Target, the chi subunit of DNA polymerase III from a Deltaproteobacteria bacterium: MRAYDGERDTLENGKYMTNLKIRADFFEVVSIKWELALCKYIEDAVERGERIYIWAESSQLAEYLDDLLWTYNESSFIPHARWNDCDISEPVAIGTTPGNPNDAMRLVVAGRVDPEQLCTGIEDYSYLVDFVQKRDESLTMHARARWSALSKAGVSVEFNAEADG

Starting design, a 78-residue minibinder: GIDREEHREIVRELREEYKEQREKFEEEKEEAIEEAEGDDDDLAEEIEELEEEYVEKVAVLMVELKEAKKELKEEQKQ

Co-folded model of the target and the binder:
Amino acid sequence: MRAYDGERDTLENGKYMTNLKIRADFFEVVSIKWELALCKYIEDAVERGERIYIWAESSQLAEYLDDLLWTYNESSFIPHARWNDCDISEPVAIGTTPGNPNDAMRLVVAGRVDPEQLCTGIEDYSYLVDFVQKRDESLTMHARARWSALSKAGVSVEFNAEADG
Amino acid sequence: GIDREEHREIVRELREEYKEQREKFEEEKEEAIEEAEGDDDDLAEEIEELEEEYVEKVAVLMVELKEAKKELKEEQKQ
Repeated sequence: MRAYDGERDTLENGKYMTNLKIRADFFEVVSIKWELALCKYIEDAVERGERIYIWAESSQLAEYLDDLLWTYNESSFIPHARWNDCDISEPVAIGTTPGNPNDAMRLVVAGRVDPEQLCTGIEDYSYLVDFVQKRDESLTMHARARWSALSKAGVSVEFNAEADG
Repeated sequence: GIDREEHREIVRELREEYKEQREKFEEEKEEAIEEAEGDDDDLAEEIEELEEEYVEKVAVLMVELKEAKKELKEEQKQ
């Protein structure tokens, strides 16, 4: 006998918040600026062969990060491009809207991305990376809002304290 | 091995080559689009071929970066 539970069977399909299998890492940043920590993270990930989409809060920040990835370390080489509605071939793409223009498994949140929009834009990713700038109250409050929204959506969220040395 | 100045020069050259290849790729895409005049099937295939060539060229640059970093690390350990 098959006990039909149509409302229970659609629970997993209708509750997208519990279907997310995403690992989210929030990295504490104290001794350096979060933008530099982001660049170092990107460099390490690309060296491992990973592809990344950077979701920046605004076009101004996206432009800044686009330039920063070239200038933060004269010994680095991180192929990257801005996303303008076309697919991106580079291992790193930078945009300001939800999506996955370069077939990335890692989403890097840059700045004050709206927590509600973030939760609707992450289903194609396995990993999410975010930064908490401890000495900036506004950035810290926004990061906490994103943490809370992701946690309520069922994302596995981990806090990573800045290494002592 | 190589020293830090040689490594920096290699990275600078890789960056210049990447920017040239990206610019060439974008120009070739624009030319293909302009020449297509409504033949979407041929255009999509041509763009895909251009993307494959570009991706391979970038992959070669990434291999060169890895080799340069390996040589730098070997020199620093001596």

The site centers on a target loop running from Asn73 to Pro79, which includes the aromatic Phe77. Around it lie Trp70, the strand residue His80, a second loop carrying Ser89 and Glu90, and a helix bearing Glu43, Val46 and Glu47. The binder meets this surface with two helices. All structures and binding outcomes here are computed predictions, not measurements.

## Design 1: positions 11 and 66

Proline in place of Val11 and glycine in place of Lys66, applied to the starting binder, yield a far looser predicted complex. No reliable binding orientation emerges. Val11 had rested against target Ser75 and Ser76, while Lys66 had no stable contact. Both new residues tend to destabilize helices, a plausible cause.

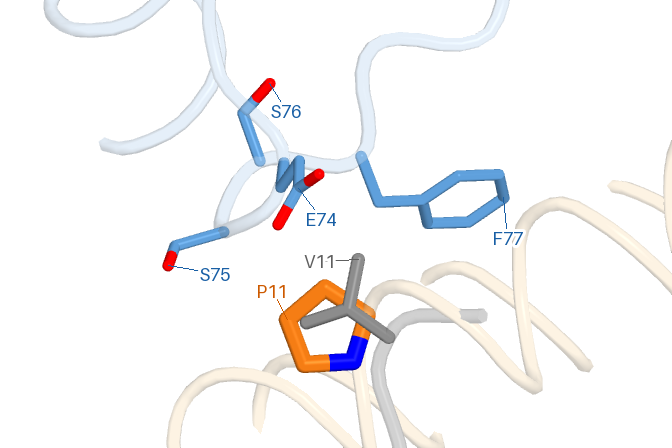
Proline in place of Val11 near target Glu74 to Phe77, with the old side chain gray, the new one orange and target residues blue. In every panel, a dashed line is a polar contact in that particular model; the description keeps to bonds found in a majority of the models.

## Design 2: position 15

With asparagine in place of Arg15, the binder is predicted to bind far worse. The arginine hydrogen-bonds to the backbone of target Trp70, Asn73 and Ser76 and lies against Trp70, Glu74 and Phe77. Asparagine retains only the Ser76 backbone bond and the Phe77 contact, probably because it is too short to span the loop.

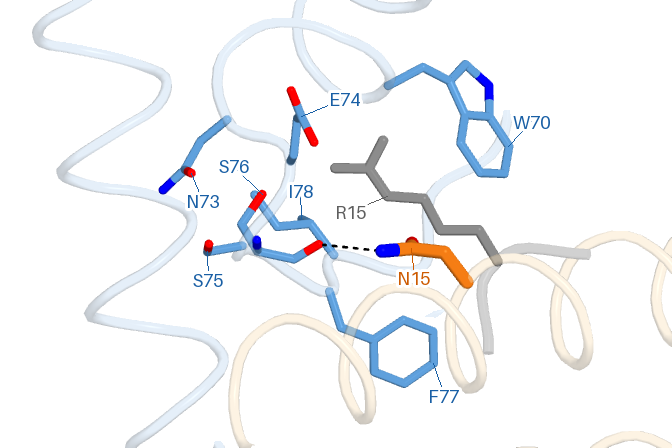
Asparagine in place of Arg15, with target Trp70 and Asn73 to Ile78.

## Design 3: position 54

With phenylalanine in place of Tyr54, the modeled complex is more stable, and this design becomes the current lead. The ring still covers target Ser89 and Glu90 but no longer hydrogen-bonds to Glu90. Binder Arg22 trades its bond to the target His80 backbone for a salt bridge with Glu90. Removing the hydroxyl may free the carboxylate for this charged partner.

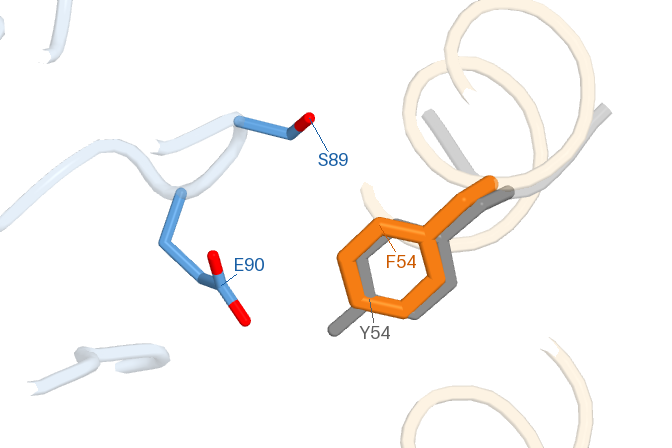
Phenylalanine in place of Tyr54, with target Ser89 and Glu90.

## Design 4: positions 22 and 69

In predicted binding, alanine in place of Arg22 with glutamate in place of Lys69 is a large step backward from the current lead. Alanine loses the salt bridge to target Glu90. Lys69 had paired with target Glu43 and Glu47, whereas glutamate puts a like charge beside Glu47. Either change could be costly on this acidic surface.

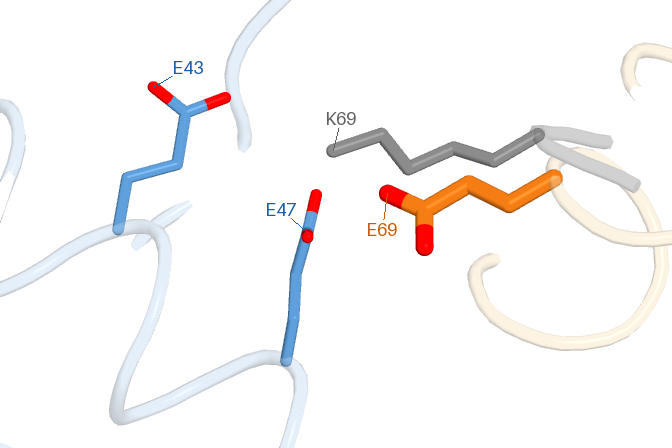
Glutamate in place of Lys69, with target Glu43 and Glu47.

## Design 5: positions 18 and 51

The variant with histidine in place of Tyr18 and phenylalanine in place of Glu51 has much lower predicted affinity. Histidine preserves tyrosine's contacts with target Trp70, Phe77, Pro79 and Glu90, but loses the hydrogen bond to the His80 backbone. Phe51 lies along target Asp87 to Ser89, where glutamate only grazed Ser89. The missing bond may matter more than the added surface, though the mutations are not separated.

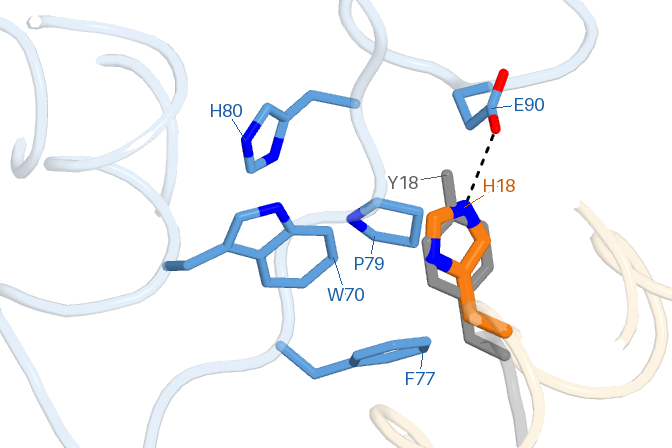
Histidine in place of Tyr18, with target Trp70, Phe77, Pro79, His80 and Glu90.

## Design 6: positions 58 and 65

The design with isoleucine in place of Val58 and phenylalanine in place of Leu65 is dropped, with far weaker modeled binding. The binder sits differently: residue 58 moves from target Pro79 to Ser89 and Glu90, and residue 65 touches Trp70 as well as Phe77. The added bulk may not fit the original arrangement.

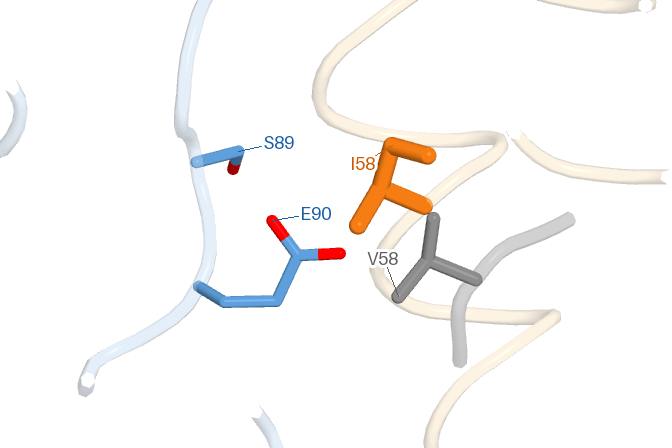
Isoleucine in place of Val58 near target Ser89 and Glu90, with the old binder superimposed on the new pose.

## Design 7: positions 62 and 69

Arginine in place of both Met62 and Lys69 yields a looser predicted binder. Arg69 keeps the salt bridges to target Glu43 and Glu47 and adds a hydrogen bond to the Ser75 backbone. Arg62 bonds to the target Val46 backbone and still touches Phe77, but gives up methionine's contact with Pro79. The new polar bonds seem not to compensate for lost nonpolar packing.

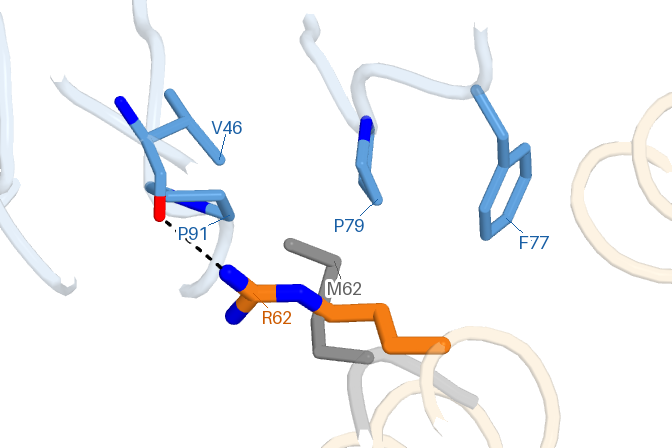
Arginine in place of Met62, with target Val46, Phe77, Pro79 and Pro91.

## Design 8: positions 61 and 62

With serine in place of Leu61 and aspartate in place of Met62, the binder ends up binding far worse in the model. Serine still touches target Phe77, but aspartate hardly reaches it and loses Pro79. Binder Lys69 also loses its salt bridge to target Glu43. Short polar side chains probably cover this hydrophobic patch poorly.

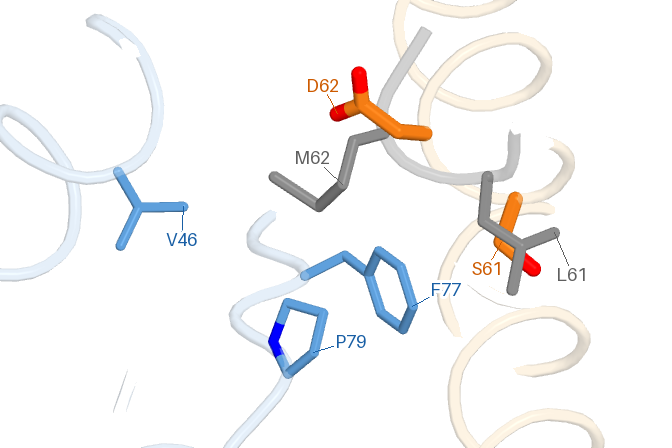
Serine in place of Leu61 and aspartate in place of Met62, with target Val46, Phe77 and Pro79.

## Design 9: position 54

With methionine in place of Phe54, the predicted complex is about equally stable, and the current lead stands. Methionine keeps the contact with target Ser89 but not Glu90. Binder Glu51 gains a hydrogen bond to Ser89 while approaching the like-charged Asp87. An aromatic ring appears dispensable here.

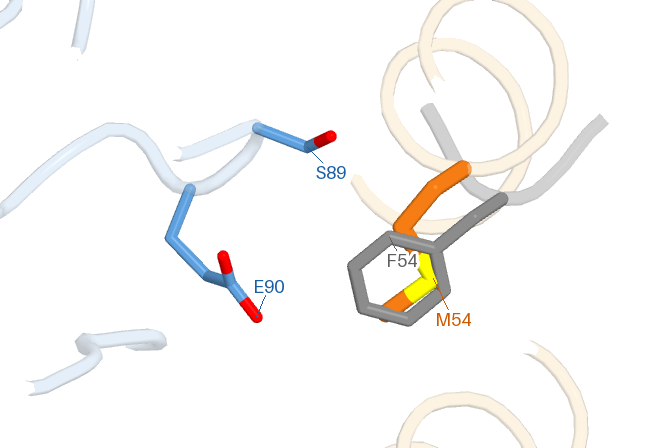
Methionine in place of Phe54, with target Ser89 and Glu90.

## Design 10: positions 15 and 73

Asparagine in place of both Arg15 and Lys73 is a large step backward in predicted binding. Binder residue 73 makes no lasting target contact in either form. Of the arginine's network, Asn15 keeps only the bond to the target Ser76 backbone. Design 2 suggests that this mutation is sufficient to explain the loss.

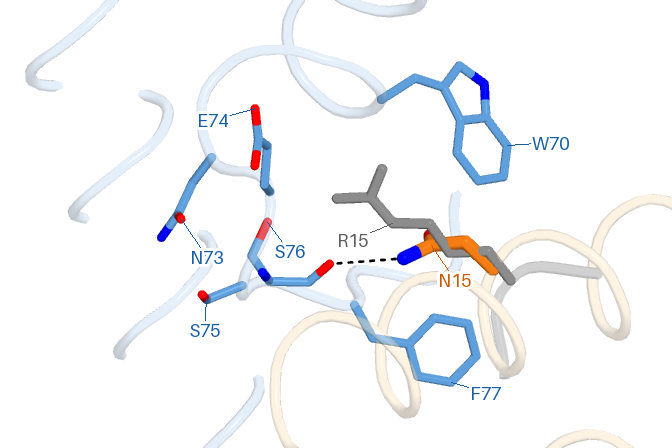
Asparagine in place of Arg15, with target Trp70 and Asn73 to Phe77.

## Design 11: positions 11 and 18

Computed affinity is much lower with leucine in place of Val11 and isoleucine in place of Tyr18. The binder finds no dependable placement, so the new contacts are unknown. Isoleucine lacks the ring and hydroxyl with which tyrosine engages target Trp70, Phe77, Pro79, His80 and Glu90, and leucine may crowd Ser75 and Ser76.

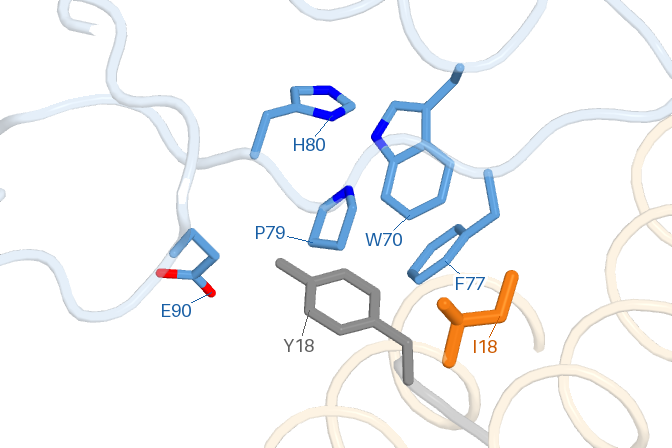
Isoleucine in place of Tyr18, with target Trp70, Phe77, Pro79, His80 and Glu90.

## Design 12: positions 11 and 61

The variant with leucine in place of Val11 and tyrosine in place of Leu61 is discarded, as it is predicted to bind far worse. Its position on the target is also uncertain. Both mutations enlarge side chains that sat against target Ser75 to Phe77, so crowding is possible. Leu11 is shared with design 11 but is never tested alone.

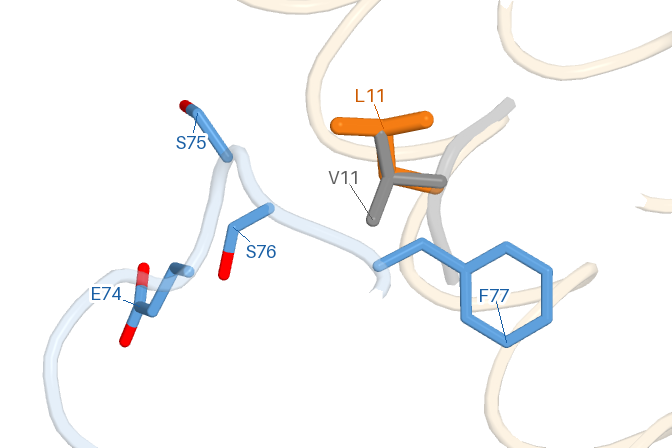
Leucine in place of Val11, with target Glu74 to Phe77.

## Design 13: positions 8 and 58

Glutamine in place of Arg8 and alanine in place of Val58 yield a far looser predicted binder. The model does not settle on a trustworthy arrangement. Glutamine cannot reproduce the salt bridge to target Glu74, and alanine offers less surface to Pro79, but their separate effects are unresolved.

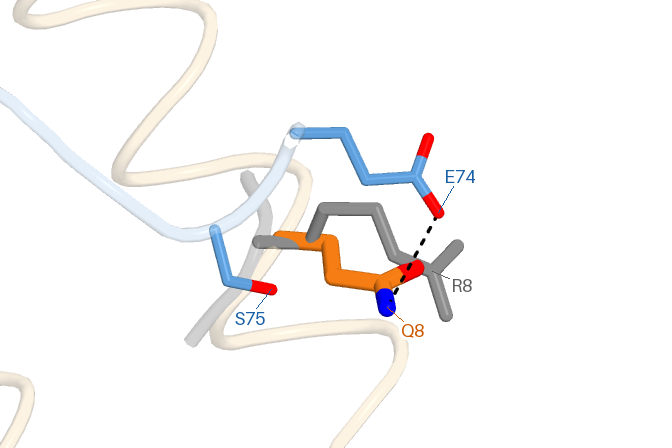
Glutamine in place of Arg8, with target Glu74 and Ser75.

## Design 14: positions 16 and 66

With alanine in place of Glu16 and leucine in place of Lys66, the binder is predicted to bind better and becomes the current lead. Neither original residue held a target contact, nor does Ala16. Leu66 now lies against target Glu47, as does binder Leu65, and Met62 reaches target Val46. Broader packing on the target helix may explain the gain, although alanine could also help by favoring the binder's helix.

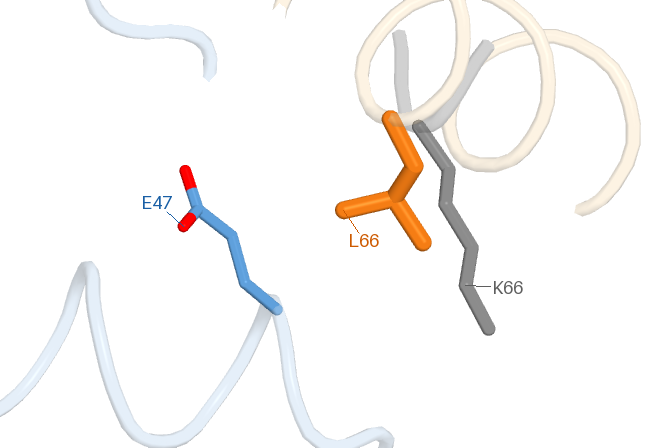
Leucine in place of Lys66, with target Glu47.

## Design 15: positions 54 and 61

With isoleucine in place of Phe54 and arginine in place of Leu61, the modeled complex is far less stable. Neither new residue maintains contact with the target, whereas phenylalanine covered Ser89 and Glu90 and leucine met Phe77. Isoleucine may lack the reach of phenylalanine or methionine, and a charged arginine is a poor substitute in a nonpolar cluster.

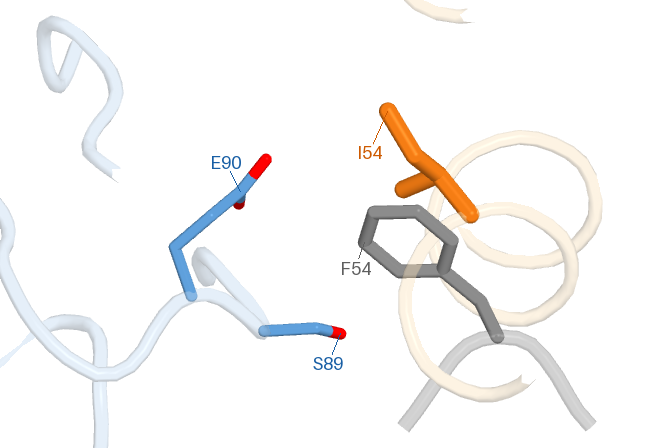
Isoleucine in place of Phe54, with target Ser89 and Glu90.

## Design 16: positions 8 and 65

In predicted binding, leucine in place of Arg8 with histidine in place of Leu65 improves on the current lead and replaces it. Leu8 gives up the salt bridge to target Glu74 but lies against Glu74 and Ser75, while binder Arg4 takes over the charge pairing. His65 keeps target Phe77 and exchanges Glu47 for Ser76. Binder Arg15 adds a bond to the Glu74 backbone, and Met62 shifts from target Val46 to Pro91. A closer fit around the loop may account for the pair's benefit.

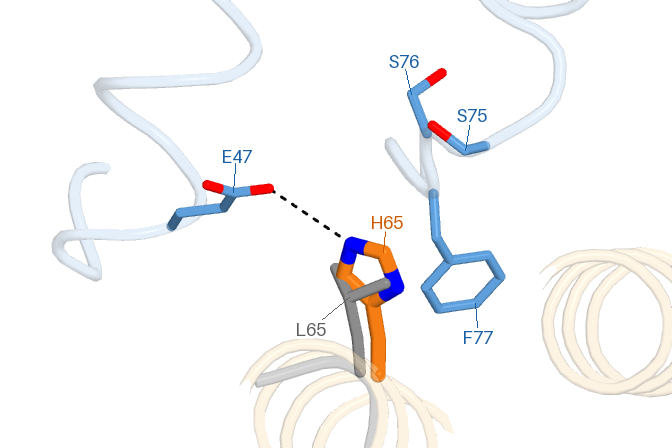
Histidine in place of Leu65, with target Glu47 and Ser75 to Phe77.

## Design 17: positions 18 and 66

Predicted affinity is lower with tryptophan in place of Tyr18 and glutamine in place of Leu66, so the current lead stays. Tryptophan touches the same target residues through its rings but loses the hydrogen bonds to the His80 backbone and Glu90. Gln66 only skims target Glu47. Both losses plausibly contribute.

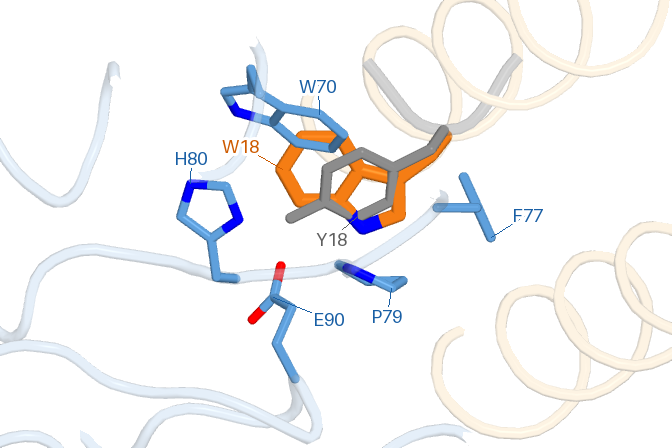
Tryptophan in place of Tyr18, with target Trp70, Phe77, Pro79, His80 and Glu90.

## Final design and target preferences

Design 16 is the best overall, with a confidently modeled interface and far better predicted binding than the start. It carries Leu8, Ala16, Phe54, His65 and Leu66.

Final sequence: GIDREEHLEIVRELRAEYKEQREKFEEEKEEAIEEAEGDDDDLAEEIEELEEEFVEKVAVLMVEHLEAKKELKEEQKQ

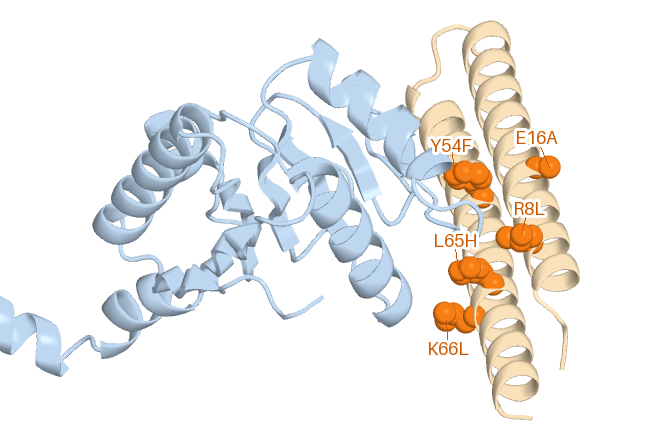
The final complex, with the target pale blue, the binder pale orange and side chains that differ from the start as orange spheres.

The predictions favor a nonpolar cover for target Phe77 and Pro79, supplied by binder Leu14, Val58, Leu61 and Met62, with polar anchors beside it. The best-supported anchor is Arg15, whose long side chain bonds to the backbone from target Trp70 to Ser76. Tyr18 combines aromatic packing with hydrogen bonds to target His80 and Glu90, and every design replacing it fares worse, though always with a second mutation.

At the edges, the models favor positive side chains at binder positions 4, 22 and 69, facing target Glu74, Glu90 and Glu47 respectively. Position 54 suits phenylalanine or methionine against target Ser89. Leu8, His65 and Leu66 fit well, but their support comes only from paired mutations.

The predictions argue against shortening Arg15 to asparagine and, less directly, against negative charge at 69, polar or charged residues at 61 and 62, departures from valine at 11 and 58, and helix-breaking residues within the two binding helices.